# Nanobody variants against a bacterial carrier domain-containing protein

Target, a bacterial carrier domain-containing protein (possibly a single domain of it): MNLRETTLAAIAKVSKVDVVGIRPDMDLVADLGFDSAKALELLVELEEALGIEISDEQAARLNSVGDILAIVDGM

Starting nanobody (VHH): EVQLVESGGGLVQPGGSLRLSCAASGRTSDLNIMAWYRQAPGKGRELVAGRSRTGIILYADSVKGRFTISRDNAKNTLYLQMNSLRPEDTAVYYCVARRLISSDRLYGVPEFEDYWGQGTLVTVSS

Predicted structure:
């Protein structure tokens, strides 16, 4: 599974939404129901899956699925 | 195989401060998240503050600016400094540690295993 697929799978798992229904324009809070606990879980899973550290500033700028995918695409 | 022991709860007046401690023992070197949750009477458990092993910190909106989470790695102890306490902060506060269980390569996404302390009661009342 490639990094983009891994990222989408993590988002689907945390949000409990089928991965086929997840689109880049979706808002993490408004569309996927994220709260602070889900956000923390997601960020930790992504750091482990991608082998990276996500900074506090990067975390603060994550509002949409596309924002998360941009981190993966820049790798 | 992880034990968590909270302390520091008690009765405090509105506007007061408390510092909660959570001592972790057992297999603690690979815990991915340590956090404080709370449960007010008649409500579900909610995250108050969480800290990842790599240093990501998230707070519930209701406590931002008033509460500070920190960890002493040498003592393997998680702290919650609670300032400007309000009656709505009254709850049982739980220390929670979470470990990622290695995922099956076919699925690629790890699962969390949770460890919970017994809780410490914080009462904010006149």

The site centred on a helical stretch of the target from Ser36 to Glu48, where nonpolar Leu40, Leu43 and Val44 lay among acidic Glu41, Glu45, Glu47 and Glu48. All three CDR loops of the binder met this stretch, and CDR3 also reached target Ala9, Ala10 and Lys13 on another helix. Numbering is sequential along each chain and follows no antibody scheme.

All structures and binding outcomes came from computation, with none measured experimentally. Each trial was built on and compared with the baseline, the best design up to that point.

## Trial 1: G50M, R98L

G50M with R98L scored below the starting design. Binder Arg98 in CDR3 had formed a salt bridge with target Glu41, which leucine cannot make, while Gly50 in CDR2 had only grazed target Leu40. The variant could not be placed reliably, so lost charge pairing and crowding by methionine both remained possible causes.

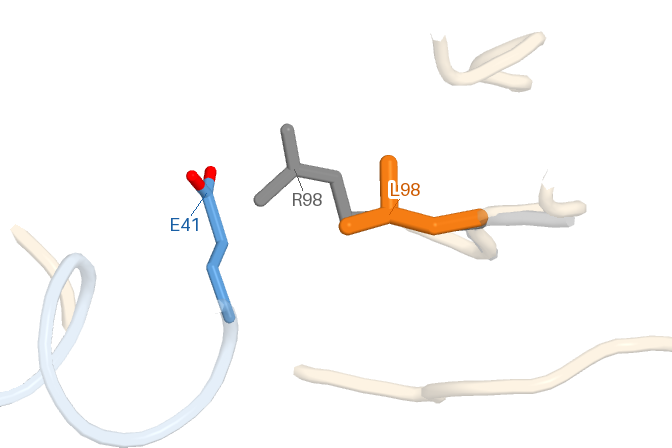
R98L overlaid on the baseline pose near target Glu41, with the old side chain gray, the new one orange and the target blue. Here and below, any dashes link polar atoms that lie close in one sampled model; only those that persist from model to model count as bonds in the text.

## Trial 2: I33V, G55H

Together, I33V and G55H were predicted to impair binding. Binder Ile33 in CDR1 had rested against target Leu40 and Val44, and Gly55 in CDR2 had marginal contact with target Asp56. Valine may have covered the nonpolar patch less fully, or histidine may have fitted poorly, but no dependable pose emerged to distinguish these explanations.

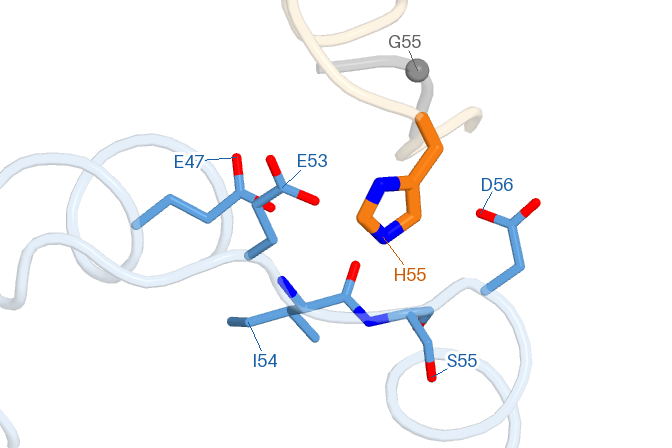
G55H with target Glu47 and Glu53 through Asp56.

## Trial 3: R98H, Y107I

The variant carrying R98H and Y107I was expected to be a weaker binder. Its position on the target was uncertain. Binder Tyr107 in CDR3 had made no consistent contact, making Arg98 the likelier loss: histidine is shorter and mostly neutral, and so a poorer partner for target Glu41.

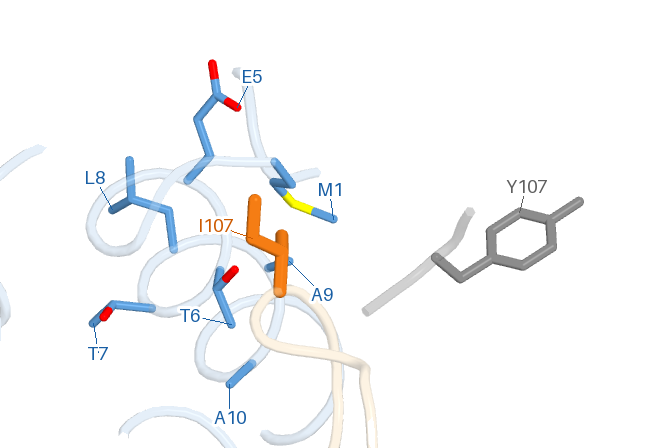
Y107I overlaid on the baseline pose, with target Met1 and Glu5 through Ala10.

## Trial 4: G50M, I56R, V109Y

Combining G50M, I56R and V109Y gave a design that scored below the baseline. Binder Ile56 in CDR2 had packed against target Leu40 and Leu43, and Val109 in CDR3 against target Ala9, Ala10 and Lys13. Arginine brought charge to a nonpolar contact, while methionine and tyrosine added bulk. Any of these might explain why no clear binding mode was found.

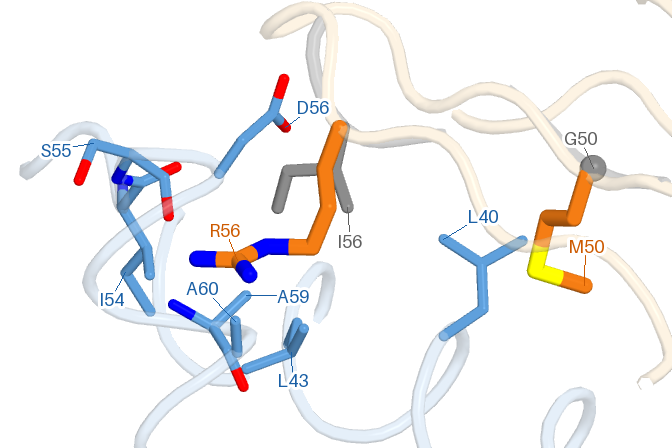
I56R and G50M overlaid on the baseline pose, with target residues including Leu40 and Leu43.

## Trial 5: S52L, V109R, F112Y

S52L, V109R and F112Y were jointly predicted to impair binding. Binder Ser52 in CDR2 had brushed target Leu40, Val44 and Glu47, while Phe112 in CDR3 lay against target Glu41, Val44 and Glu45. Larger side chains might have crowded either spot, and Arg109 might have been repelled by target Lys13, although the new pose was too uncertain to tell.

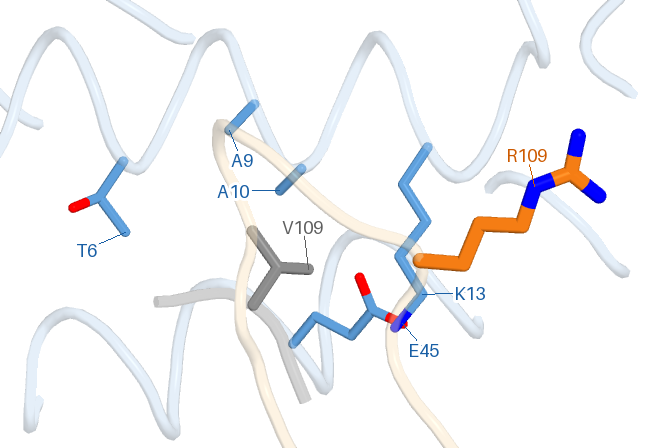
V109R overlaid on the baseline pose, with target Thr6, Ala9, Ala10, Lys13 and Glu45.

## Trial 6: F112Y

F112Y alone scored below the baseline. It added only a hydroxyl to the binder ring that had covered target Glu41, Val44 and Glu45, yet the complex became poorly defined. Burying a hydroxyl is costly without a well-placed hydrogen-bond partner, which this background may not have offered.

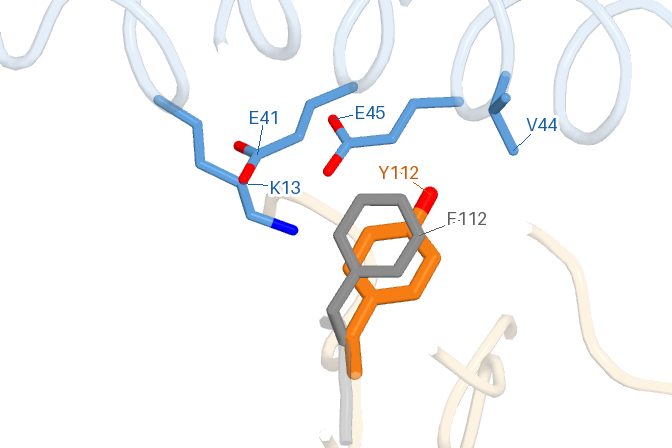
F112Y overlaid on the baseline pose, with target Lys13, Glu41, Val44 and Glu45.

## Trial 7: L58W

With L58W, the nanobody was expected to be a weaker binder. Its Leu58 in CDR2 had sat against target Ala39 and Leu40. No reliable arrangement was obtained with tryptophan, suggesting that the large, rigid ring did not fit so close to the helix.

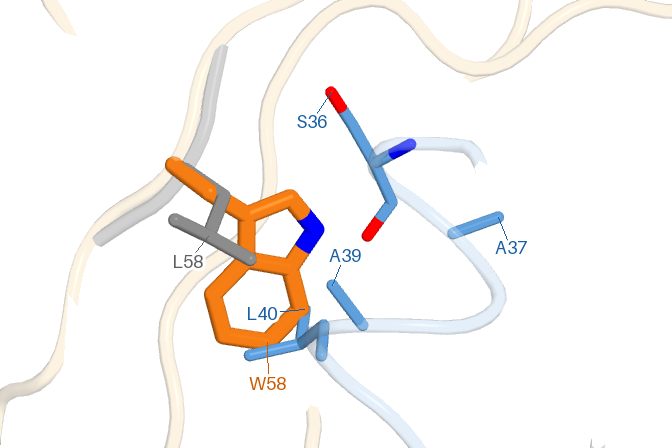
L58W overlaid on the baseline pose, with target Ser36, Ala37, Ala39 and Leu40.

## Trial 8: G108L

G108L scored about level with the baseline and was not kept. In CDR3, Gly108 had scarcely reached target Met1 and Thr6, whereas leucine packed against Thr6. However, binder Val109 lost its packing with target Ala9 and Ala10, as did Phe112 with target Glu45. The gain and losses plausibly cancelled.

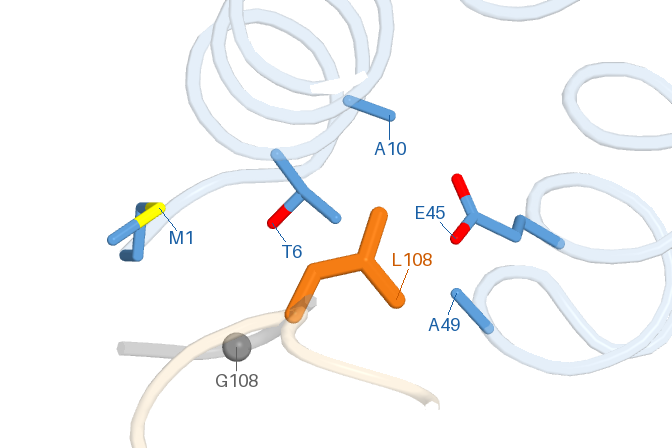
G108L with target Met1, Thr6, Ala10, Glu45 and Ala49.

## Trial 9: S52L, L100R, F112R

The set S52L, L100R and F112R was predicted to impair binding. Binder Leu100 in CDR3 had leaned on target Glu48, and Phe112 on target Val44 and its flanking glutamates. Arginines might seem suited to this acidic surface, but lost nonpolar packing, or added bulk at binder position 52, may have outweighed any attraction. The variant's contacts could not be established.

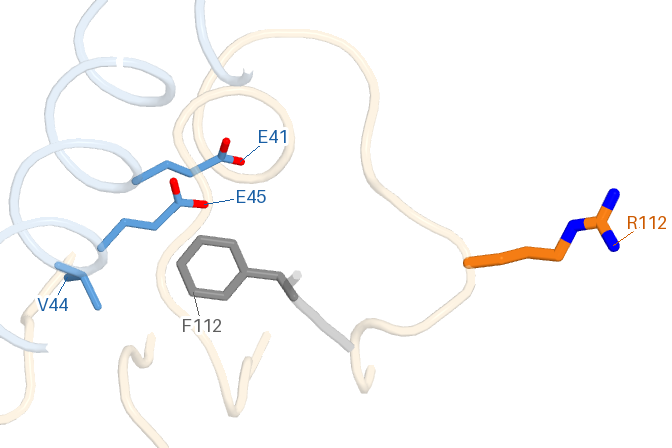
F112R overlaid on the baseline pose, with target Glu41, Val44 and Glu45.

## Trial 10: L58A, P110R

L58A with P110R scored above the starting design and became the new baseline. In CDR3, Arg110 kept proline's backbone hydrogen bond to target Lys13 and added a salt bridge to target Glu48, which binder Arg53 now also paired with. Binder Ala58 still met target Leu40 but exchanged Ala39 for Ser36, and Val109 lost contact with target Ala10. Better charge pairing or a closer CDR2 fit could explain the gain; neither substitution was tested alone.

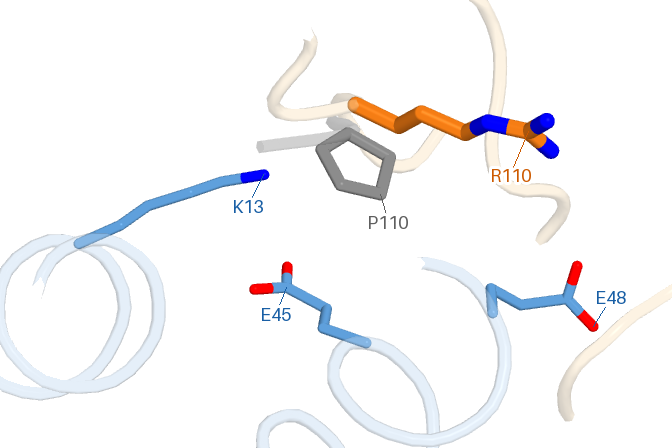
P110R with target Lys13, Glu45 and Glu48.

## Trial 11: I33L, E111D

I33L and E111D together scored far below the new baseline. Binder Ile33 had covered target Leu40 and Val44, whereas Glu111 in CDR3 had only skimmed target Lys13. Both substitutions were conservative, yet the pose was unresolved. Isoleucine's particular branching may have mattered, though aspartate's shorter reach could also have contributed.

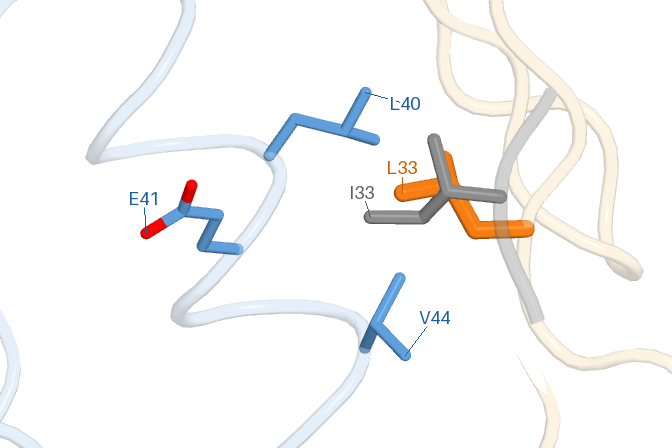
I33L with target Leu40, Glu41 and Val44.

## Trial 12: N32Y, I33Y, Y59D

N32Y, I33Y and Y59D were predicted to impair binding severely as a group. In CDR1, Asn32 had contacted target Val44 and hydrogen-bonded to Glu48, and two adjacent tyrosines may have overfilled this region. Binder Tyr59 in CDR2 had made a backbone hydrogen bond with target Ser36, so its side chain's role was less evident. No trustworthy pose was available to separate the effects.

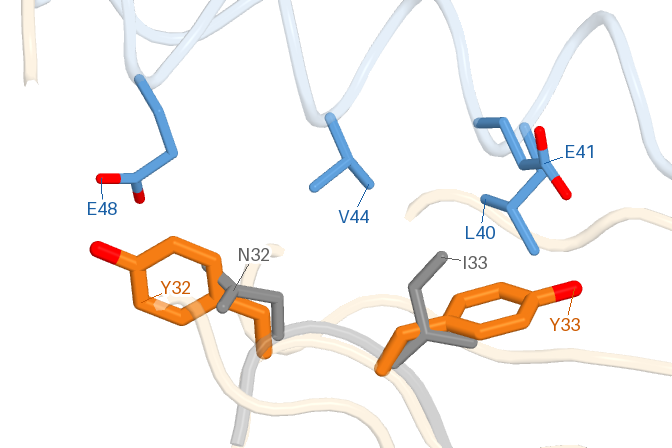
N32Y and I33Y overlaid on the baseline pose, with target Leu40, Glu41, Val44 and Glu48.

## Trial 13: I33A, R98K

Pairing I33A with R98K was expected to give a much weaker binder. The resulting geometry was uncertain. Lysine retained the charge with which binder Arg98 had engaged target Glu41, whereas alanine removed most of the side chain covering target Leu40 and Val44. This made I33A the more plausible cause, although it was not isolated.

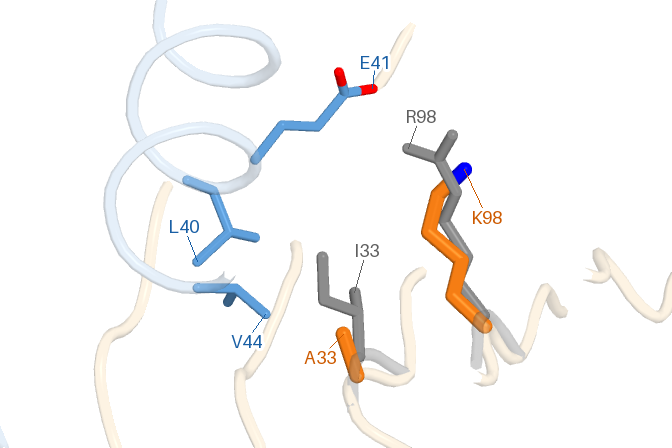
I33A and R98K overlaid on the baseline pose, with target Leu40, Glu41 and Val44.

## Trial 14: R98H

On its own, R98H scored far below the baseline. Replacing the binder's salt-bridge partner for target Glu41 was enough to leave the complex without a well-defined pose. In line with trials 1 and 3, this suggested that the position needed a long, positively charged side chain.

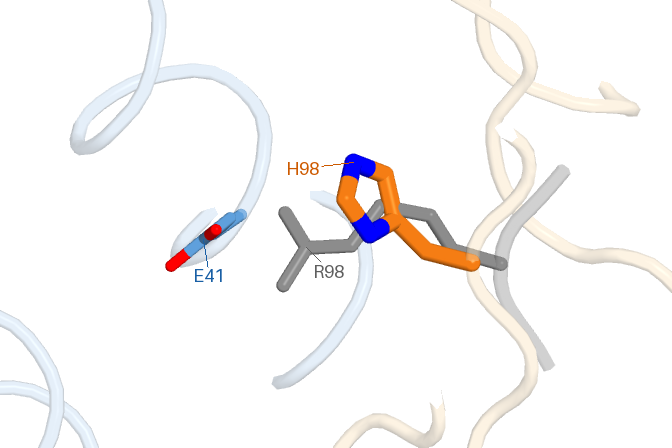
R98H with target Glu41.

## Trial 15: R53N, R98K, F112Y

R53N, R98K and F112Y were jointly predicted to improve binding, and all three entered the baseline. Binder Lys98 preserved the salt bridge to target Glu41. Tyr112 hydrogen-bonded to that residue's backbone and extended the ring's packing from target Glu41 and Val44 to Glu45. Binder Ile33 also gained contact with Glu41, while Asn53 in CDR2 gave up arginine's salt bridge to target Glu48 and found no stable replacement.

Because F112Y alone had scored lower in trial 6, its effect probably depended on context. The other substitutions may have helped position the hydroxyl, but no single one could be credited.

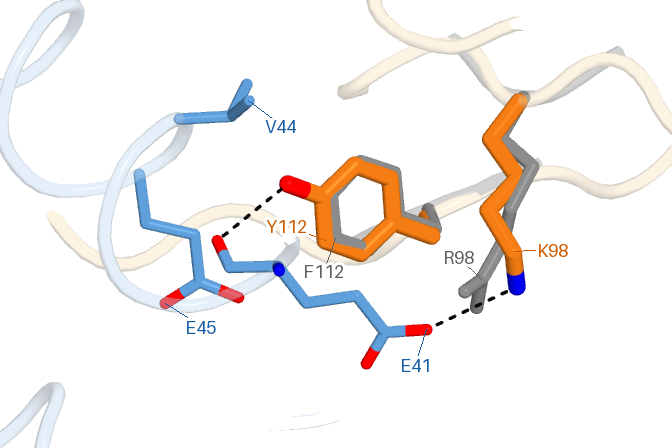
F112Y and R98K with target Glu41, Val44 and Glu45.

## Trial 16: G50A

The G50A variant was expected to be a much weaker binder. Glycine and alanine at this CDR2 position both made only glancing contact with target Leu40, so the contacts did not explain the drop. A side chain here might disturb the nanobody's own packing or backbone, which would also fit both G50M trials.

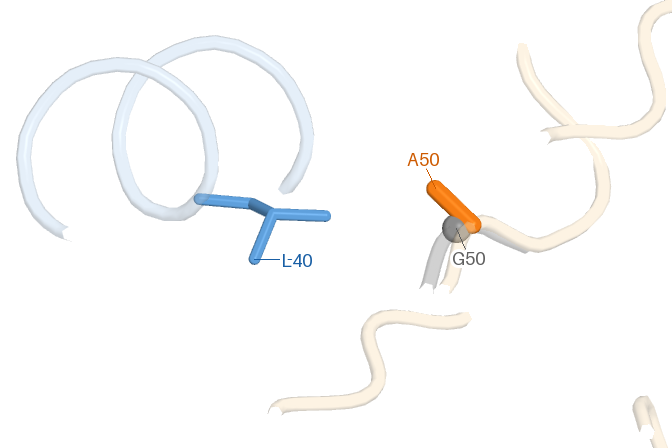
G50A with target Leu40.

## Trial 17: L106D

L106D scored above the baseline and was kept. In CDR3, aspartate hardly touched target Met1, just like leucine before it. Elsewhere, binder Glu111 gained packing and a salt bridge with target Lys13, while Leu100 lost contact with target Val44. The benefit therefore appeared indirect, perhaps arising from a shift in the loop.

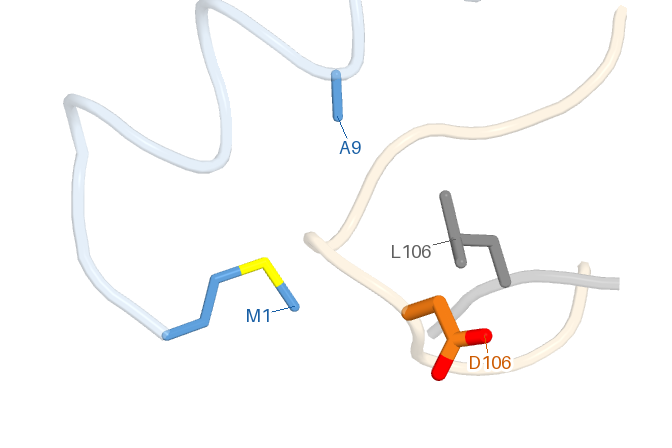
L106D with target Met1 and Ala9.

## The best design

The trial 17 variant was the best overall. It carried R53N, L58A, R98K, L106D, P110R and F112Y, scored far above the starting design and had a confidently predicted interface.

Final sequence: EVQLVESGGGLVQPGGSLRLSCAASGRTSDLNIMAWYRQAPGKGRELVAGRSNTGIIAYADSVKGRFTISRDNAKNTLYLQMNSLRPEDTAVYYCVAKRLISSDRDYGVREYEDYWGQGTLVTVSS

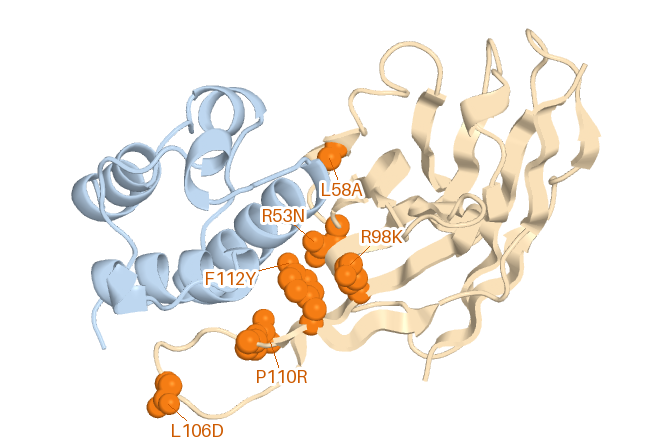
The final complex, with the target pale blue, the binder pale orange and side chains that differ from the start as orange spheres.

## What the target wants from a binder

The predictions favored closely fitted nonpolar cover over target Leu40, Leu43 and Val44, supplied by binder Ile33, Ile56 and an aromatic ring at position 112. Tyrosine there was favored only alongside other substitutions. Binder Leu47 in the framework packed against target Ser36 and Ala37, Leu100 against Glu45 and Glu48, and compact Val109 against the other helix.

Around this core, they favored complementary polar groups: arginine or, in the later background, lysine at binder position 98 for target Glu41; Arg110 and Asn32 for target Glu48; Thr54 for target Glu47; and Glu111 for target Lys13. Aspartate was preferred to leucine at binder position 106 despite little direct contact.

The predictions argued most directly against replacing binder Gly50, removing the positive charge at position 98 or putting tryptophan at position 58, where alanine was accommodated. Changes to Ile33, and arginine in place of the packing residues at 56, 100, 109 or 112, were also disfavored, although these were tested only in combinations.